Nanobody variants against a colicin E3-like ribonuclease domain-containing protein

The target was the colicin E3-like ribonuclease domain-containing protein of Carbonactinospora thermoautotrophica: MVAFGQKGDQARPKRKPKKPQQERVWNCSPGESDVWQDLKPYKRGWKTDGRGNFYQWDYRHNDIEMWEKRGSRLYHVGSVDPENGDLYKGPKHKPMRLPW

The starting nanobody, numbered sequentially along its chain, was: EVQLVESGGGLVQAGDSLRLSCTASGRTSRIHLMAWFRQAPGKEREFVSVIRRKDGSTDYADSVRGRFSISADSAKNTVYLQMNSLKPEDTAVYYCAVIDGDIVRDPYDEEDYDHWGQGTQVTVSS

A model of the two together, with the target as the first chain:
């Protein structure tokens, strides 16, 4: 396996992302997102699709963060377009303990 | 519940055209993405084409791009697959599929699709 952990090296992902990704901020509120509105309420502001996935609204980008439950932890799947439901960004957050 | 009924399959000659239809009934208001898959004898089921109802965007497997065209009639909850310049290797059972709900993880992966039609046979003889 090519070492992602060029760690000193180490401080960097393995390869050069040549296209700087512009942070996208959607012009959409939770109430305006049919995608968000159609998810089932869960606990403490989280929502679910009933298939082991859990969702939070991201007020920084006005999109939807998708997490998958595996045992006692949530694993970040990525970000969902609040207007059409596409998983449009990959994972970027470390796993967390269940927040409920 | 959503029910999907395909029609339009049959036996045709190489070079012919055929138009498949898939009509959705039941709880169709949450259907935003409809797709065609196919399964040839002895092979795994494979992606053919997809259409997003909301904006009309489409995509196709490389093997059919330029020959097949997907379209939708939202008034009838129907999606069509126009298949032109058919080849013997297009012989397969063609399935219509939809995702139940708005979240689309991978529109090319059959495991992402919740409801499937019974399939319609397309046979292309040389």
């Amino acid at each position: 396996m090519v070492a992602f952990g060029q760690k000193g090296d180490q401080a960097r992902p393995k390869r050069k992302p040549k296209k700087p990704q512009q942070e996208r901020v959607w012009n959409c509120s939770p109430g305006e997102s049919d995608v968000w509105q159609d998810l089932k309420p869960y606990k403490r502001g989280w929502k679910t699709d009933g298939r082991g996935n859990f969702y939070q609204w991201d007020y920084r980008h006005n999109d939807i963060e998708m997490w998958e439950k595996r045992g006692s932890r949530l694993y970040h799947v990525g970000s969902v377009d609040p207007e059409n439901g596409d998983l449009y960004k990959g994972p970027k957050h470390k796993p967390m303990r269940l927040p409920w | 519940e959503v029910q999907l009924v395909e029609s339009g399959g049959g036996l045709v000659q190489a070079g012919d055209s055929l138009r498949l239809s898939c009509t959705a009934s039941g709880r169709t208001s949450r259907i935003h993405l409809m797709a065609w898959f196919r399964q040839a004898p002895g092979k795994e089921r494979e992606f053919v084409s997809v259409i997003r109802r909301k904006d009309g965007s489409t995509d196709y497997a490389d093997s059919v791009r330029g020959r097949f065209s997907i379209s939708a009639d939202s008034a009838k909850n129907t999606v069509y697959l126009q298949m032109n310049s058919l080849k013997p290797e297009d012989t397969a059972v063609y399935y219509c599929a939809v995702i139940d709900g708005d979240i689309v993880r991978d529109p090319y992966d059959e495991e992402d699709y919740d409801h499937w039609g019974q399939g319609t046979q397309v046979t292309v003889s040389s």

All structures and outcomes described here were computed, and none was measured experimentally.

The first variant, R52T, was predicted to lose affinity relative to the starting design. It replaced a long, cationic side chain in the binder's CDR2 with a short, polar one. Neither sequence could be placed reliably on the target, so no contact could account for the loss.

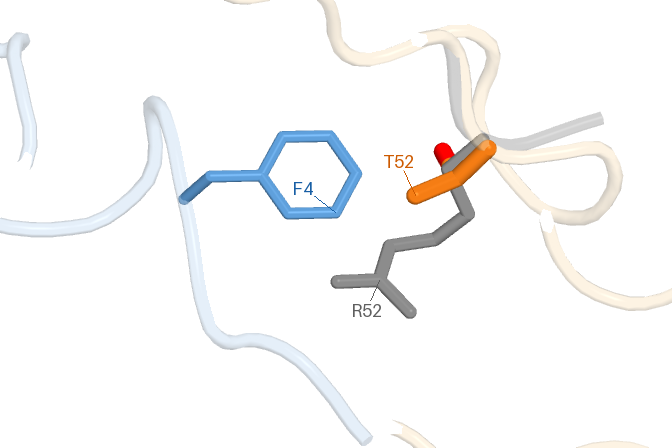
R52T near target Phe4, with the earlier binder overlaid on the new pose; in the close-ups, old side chains are gray, new ones orange and target residues blue. Only one of the repeated predictions is pictured each time, with dashes for its possible hydrogen bonds; a bond that most other predictions lack is treated as absent in the text.

Predicted affinity after I103K stood below that of the working design, still the starting sequence. A hydrophobic CDR3 residue had become charged, but the binding mode was uncertain both before and after.

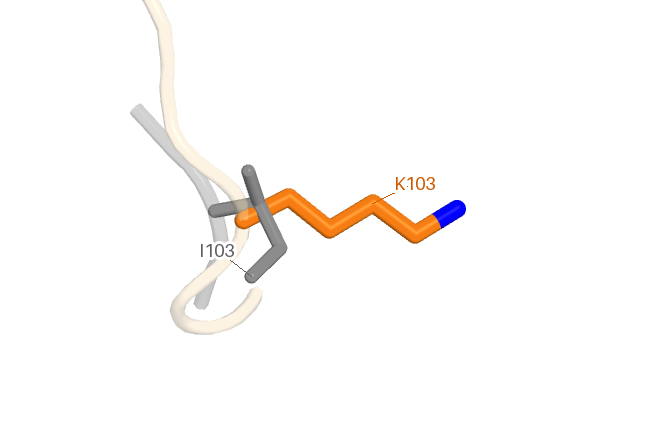
I103K, with the earlier binder overlaid on the new pose and no target residue near enough to draw.

The pair R52Y/I103V hurt modelled binding. It put an aromatic ring in CDR2 and shortened the CDR3 side chain. No dependable pose emerged, and the two effects could not be separated.

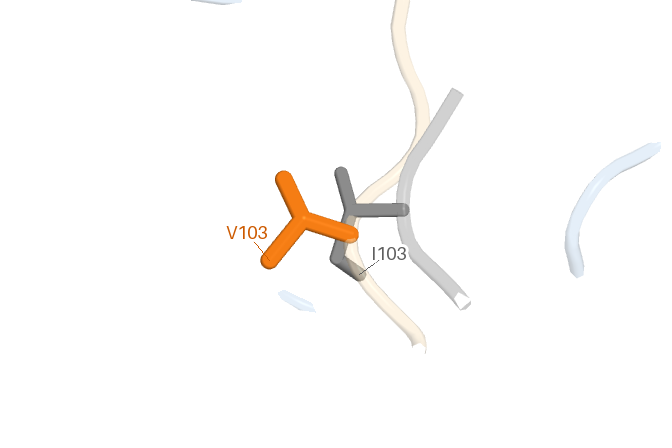
I103V, with the earlier binder overlaid on the new pose and no target residue within drawing range.

Between the working design and R30T, the predictions favored the working design. This mutation removed a positive charge from CDR1, with the nanobody's placement still unresolved.

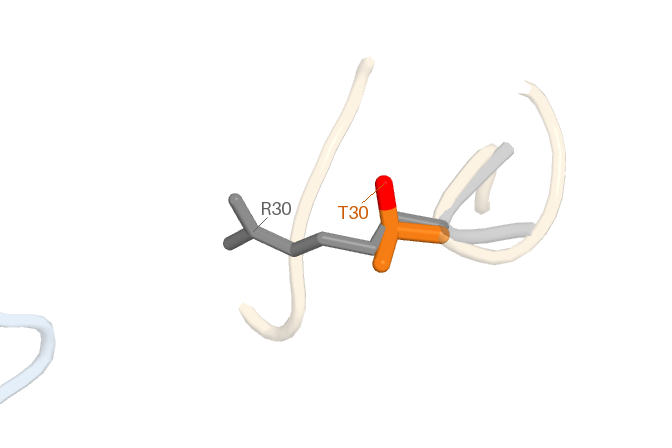
R30T, with the earlier binder overlaid on the new pose and no target residue close enough to show.

The I103N substitution reduced predicted affinity. Like lysine, asparagine made this position polar, which hinted at a preference for a hydrophobic residue, although there were no trustworthy contacts to support the inference.

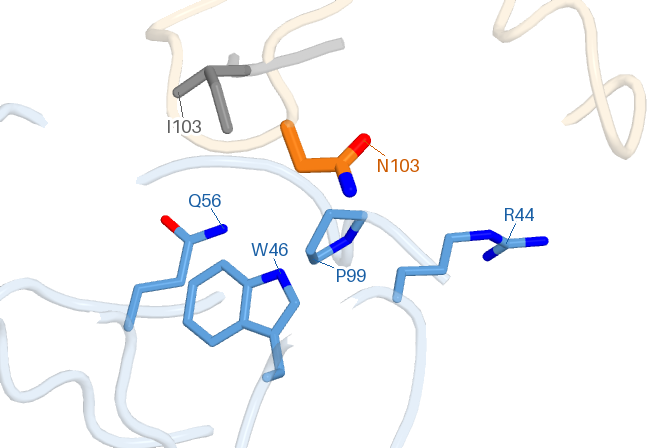
I103N with target Arg44, Trp46, Gln56 and Pro99, the earlier binder overlaid on the new pose.

For I99R, the models indicated a large gain in affinity, and this variant became the working design. A defined pose now appeared, with Arg99 of CDR3 lying against target Arg51. Arginines can stack through their flat guanidinium groups despite sharing a charge, but this contact alone hardly explained so large a gain. The mutation may also have favored a CDR3 conformation that fitted the target.

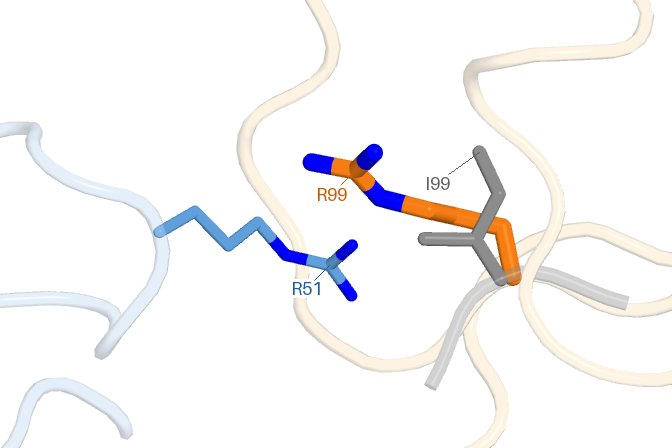
I99R beside target Arg51, with the earlier binder overlaid on the new pose.

After R52Y, now tested alone, predicted affinity fell far below that of the working design. Binder Arg52 had formed a salt bridge with target Asp86 and rested against Phe4 and Asn84. With tyrosine, the pose became uncertain again, suggesting that the flexible cation had helped anchor the nanobody at this acidic loop.

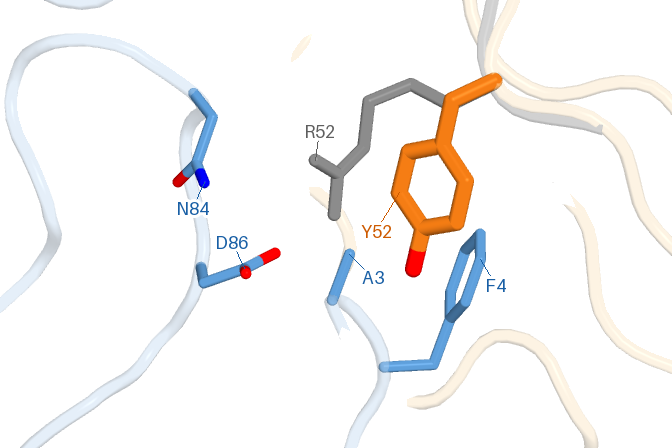
R52Y with target Ala3, Phe4, Asn84 and Asp86, the variant overlaid on the earlier design's pose.

R105G left modelled binding essentially unchanged and was not retained. In CDR3, Arg105 had reached the target's strands, forming a hydrogen bond with Asn53 and a salt bridge with Glu68 while contacting Met66 and Val77. The variant adopted a different pose, in which Gly105 made backbone-to-backbone hydrogen bonds with target Gly85 and Leu87. The new arrangement may have offset the loss of the side chain.

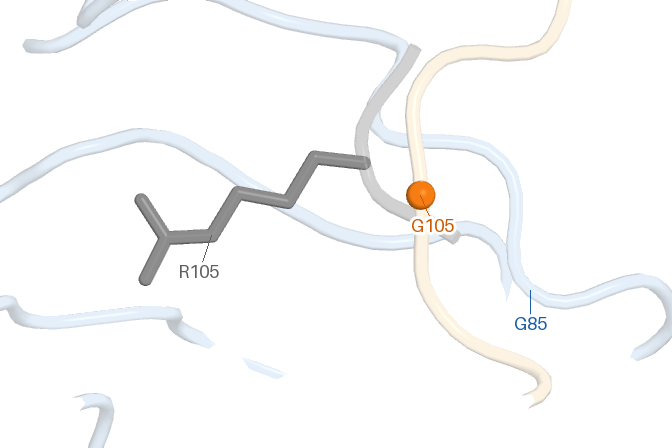
R105G near target Gly85, with the earlier binder overlaid on the new pose.

Of the working design and P107K/Y108R, the variant was the better predicted binder, and both CDR3 mutations were carried forward. Pro107 had contacted target Phe4, and Tyr108 had lain against Phe4, Gly5, Arg12 and Pro13. In the shifted pose, Lys107 formed a salt bridge with target Asp86, Arg108 had no persistent partner, and binder Val50 and Asp59 also left Phe4. Packing against the target's N-terminal segment thus appeared dispensable, although neither mutation could be credited individually.

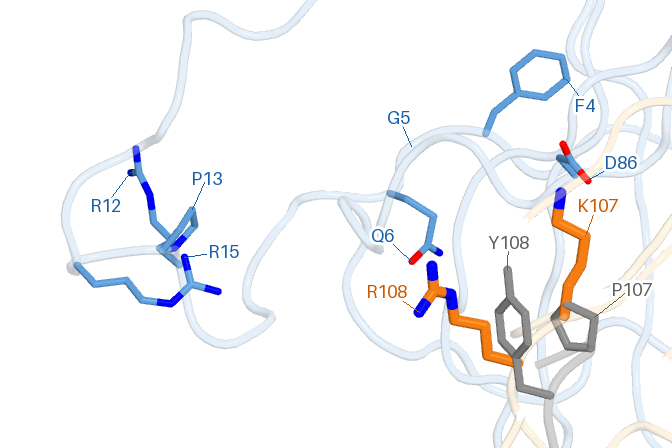
P107K/Y108R with target Phe4, Gly5, Gln6, Arg12, Pro13, Arg15 and Asp86.

The V104I substitution lowered predicted affinity. Both side chains at this CDR3 position only grazed target Gly85 and Leu87, and binder Arg52 even gained a hydrogen bond to the backbone of target Asn84. The contacts did not explain the decline.

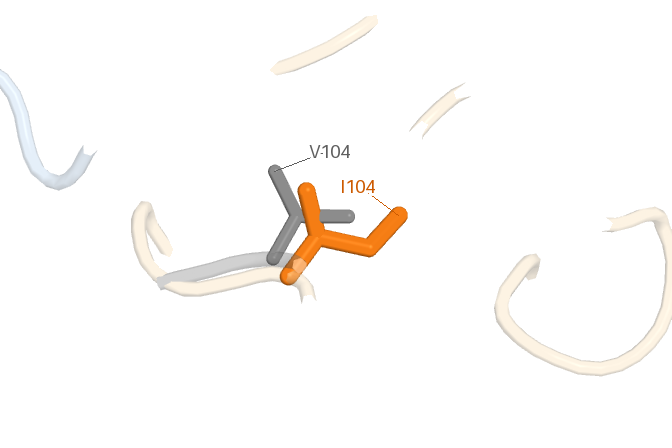
V104I, with no target residue near enough to be drawn.

R30Y/D114P was expected to bring a large loss of affinity. Binder Arg30 had made slight contact with target Asp38, whereas Tyr30 had no consistent partner. In CDR3, Pro114 could not reproduce the salt bridge from Asp114 to target Arg51. The pose shifted, and the backbone of binder Asp100 lost its hydrogen bond to Arg51, although Arg52 gained one to the backbone of target Asn84. A weakened hold on Arg51 was a plausible cause, but the proline was not tested alone.

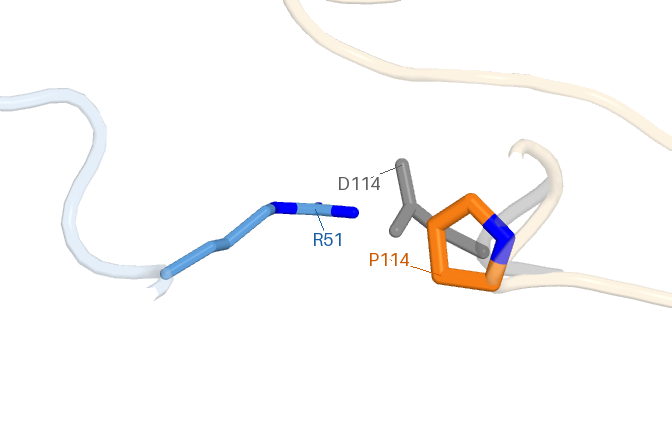
D114P beside target Arg51, with the earlier binder overlaid on the new pose.

With D100N/V104D, computed affinity stood far below that of the working design. Binder Asn100 preserved the backbone hydrogen bond to target Arg51. Asp104 gained a backbone-to-backbone hydrogen bond with target Gly85 but brought its carboxylate close to Asp86. Meanwhile, binder Arg105 lost its bond to target Asn53 and approached the like-charged Arg70. These repulsions may have outweighed the added hydrogen bond.

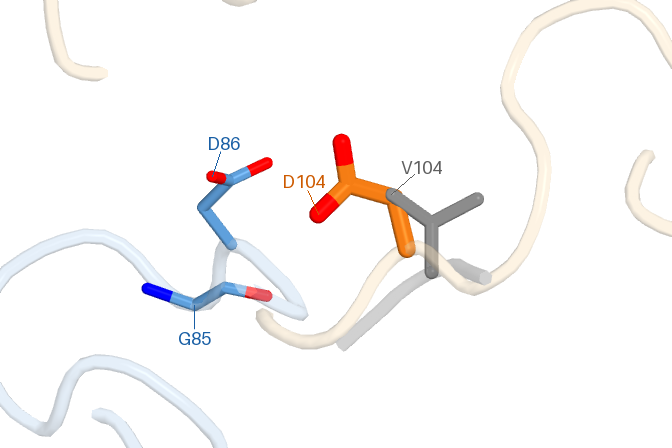
V104D with target Gly85 and Asp86.

R30Q/D100E made no appreciable difference to predicted binding and was set aside. Gln30 gave up the marginal contact with target Asp38, while Glu100 kept the bond to target Arg51, as expected of an interaction made through the binder's backbone. Tolerance of glutamine at position 30 also pointed tentatively to D114P as the more damaging part of R30Y/D114P.

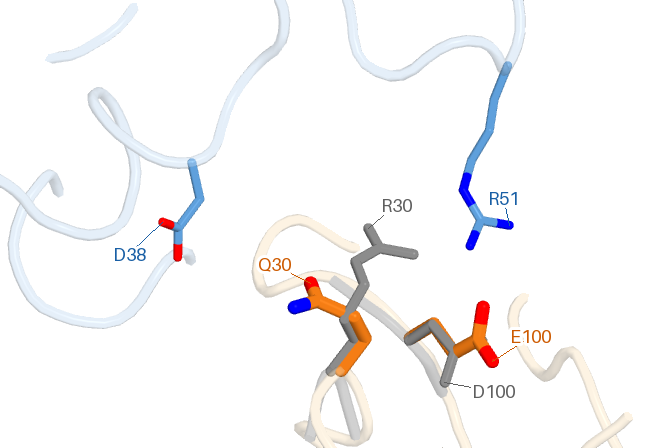
R30Q/D100E with target Asp38 and Arg51.

Between K107N and the working design, the models favored neither, so Lys107 remained. The pose shifted, and the salt bridge to target Asp86 gave way to contact between Asn107 and target Phe4. That bridge was apparently replaceable, which cautioned against attributing the earlier P107K/Y108R gain to it.

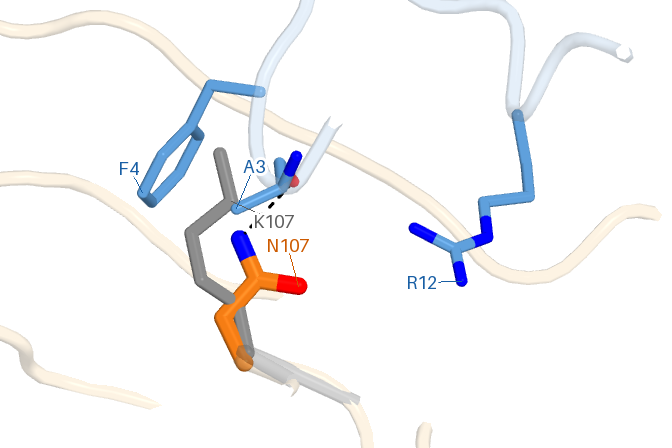
K107N with target Ala3, Phe4 and Arg12, the earlier binder overlaid on the new pose.

The D102Y substitution greatly enhanced predicted affinity and entered the working design. In CDR3, Asp102 had touched Val35 on a target helix while sitting near the like-charged Asp38. Tyr102 removed that repulsion and packed against Asp34, Val35 and Asp38. Binder Arg52 also gained hydrogen bonds to the backbone of target Asn84 and Gly85, along with packing against Gly85. The broad, neutral ring probably suited the acidic helix and helped seat CDR2 on the neighboring loop.

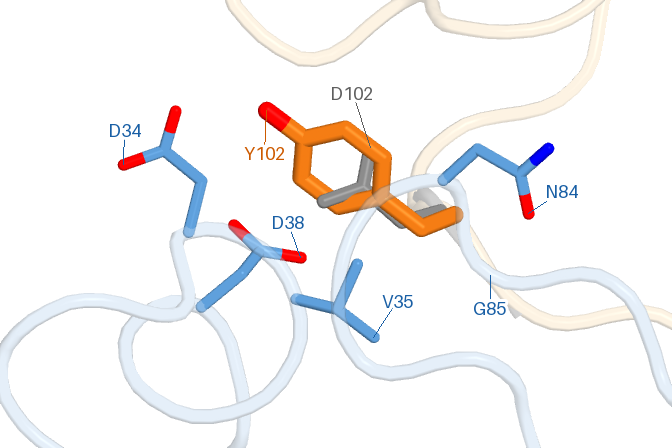
D102Y with target Asp34, Val35, Asp38, Asn84 and Gly85.

For R99E/D114W, the prediction was a large loss of affinity. Glu99 replaced the like-charge pairing with a salt bridge to target Arg51, while Trp114 exchanged its predecessor's bridge for packing against the same residue. The pose shifted, and binder Arg52 lost its backbone contacts at target Asn84 and Gly85, although binder Lys54 gained a hydrogen bond to the backbone of target Glu83. Moving the acidic partner of Arg51 may have displaced the wider interface, despite looking favorable locally.

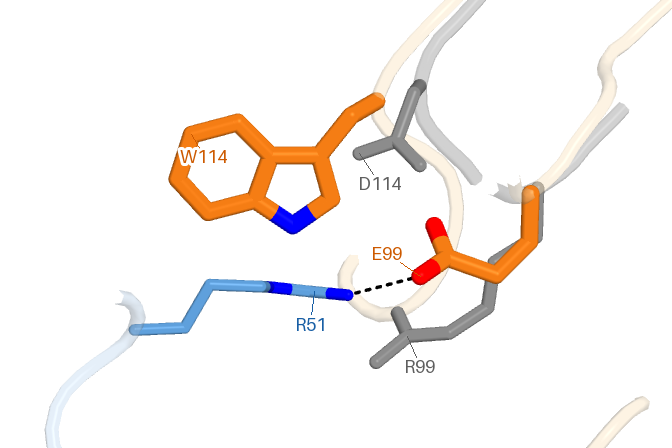
R99E/D114W around target Arg51.

Predicted affinity after R52M lay below that of the working design. Binder Arg52 had combined packing along target Asn84, Gly85 and Asp86 with hydrogen bonds to that loop's backbone and a salt bridge to Asp86. Methionine only brushed Asn84 and Asp86. A long, flexible side chain therefore seemed insufficient without the charge and hydrogen-bond donors of arginine.

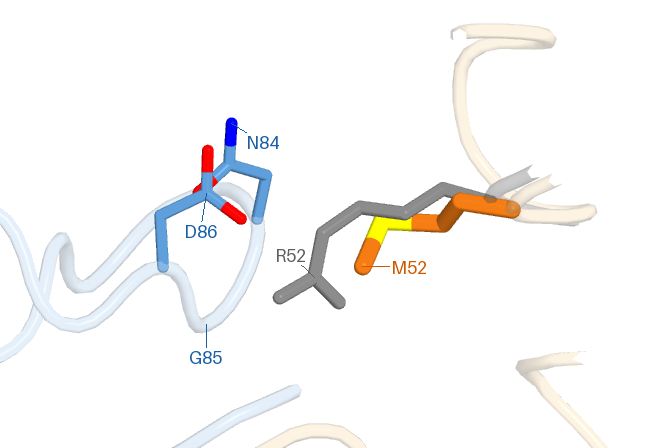
R52M with target Asn84, Gly85 and Asp86.

D55H/V104L had little effect on modelled binding and was not kept. In CDR2, His55 lay against target Asn84, to which Asp55 had hydrogen-bonded, and in CDR3, Leu104 made only glancing contact with target Leu87. Binder Lys54 and Arg105 lost their packing against target Glu83 and Glu68, respectively. These contacts appeared to tolerate change, and the result argued against size alone as the reason for the V104I loss.

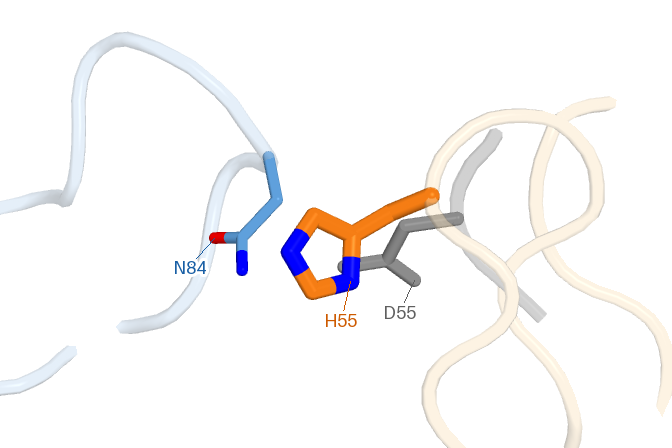
D55H beside target Asn84.

Of G101I/Y102S and the working design, the latter was expected to bind better. In CDR3, Gly101 had scarcely reached target Asp38, whereas Ile101 packed against Asp49 and Arg51. Ser102 surrendered the tyrosine's packing on the helix, only skimming target Val35, Asn84 and Gly85. Binder Asp100 gained a salt bridge with target Arg51, and binder Lys54 and Val104 gained hydrogen bonds to the backbone of target Glu83 and Gly85, respectively. Arg52, however, lost the contacts it had acquired with D102Y. Removal of the ring was a likely cause, though a contribution from Ile101 could not be excluded.

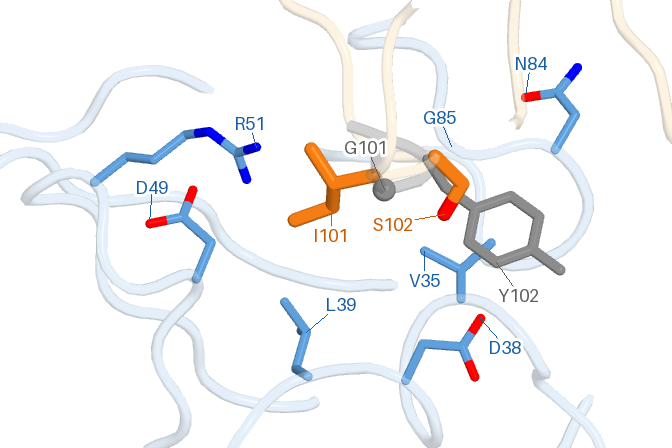
G101I/Y102S with target Val35, Asp38, Leu39, Asp49, Arg51, Asn84 and Gly85.

The best design overall carried I99R/D102Y/P107K/Y108R. It was predicted to bind far better than the starting nanobody, through a confidently modelled interface.

Its sequence was: EVQLVESGGGLVQAGDSLRLSCTASGRTSRIHLMAWFRQAPGKEREFVSVIRRKDGSTDYADSVRGRFSISADSAKNTVYLQMNSLKPEDTAVYYCAVRDGYIVRDKRDEEDYDHWGQGTQVTVSS

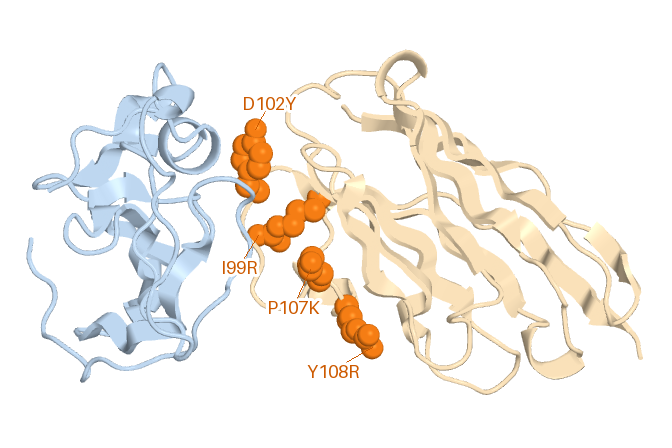
The final complex, with the target in pale blue, the binder in pale orange and side chains differing from the start as orange spheres.

Taken together, the predictions favored a binder that engaged the target's acidic helix, the loop around Asp86 and Arg51 at once. The helix was best served by a neutral aromatic residue at binder position 102, flanked in the final model by salt bridges from Arg30 to target Asp38 and from Lys54 to target Asp34. The loop favored arginine at position 52, able to bond with its backbone and pair with Asp86. Target Arg51 was best met by Arg99, Asp114 and the backbone of residue 100.

Binder Ile103 covered a largely hydrophobic patch of target Val35, Leu39, Tyr55, Met66 and Val80, although its replacements were tested only before a reliable pose emerged. Arg105 paired with target Glu68 and Lys107 with target Asp86, but each could be exchanged at little predicted cost when the pose adjusted. The models disfavored uncharged residues at position 52, polar residues at 103, and variants that removed Asp114 or placed a carboxylate beside target Asp38 or Asp86.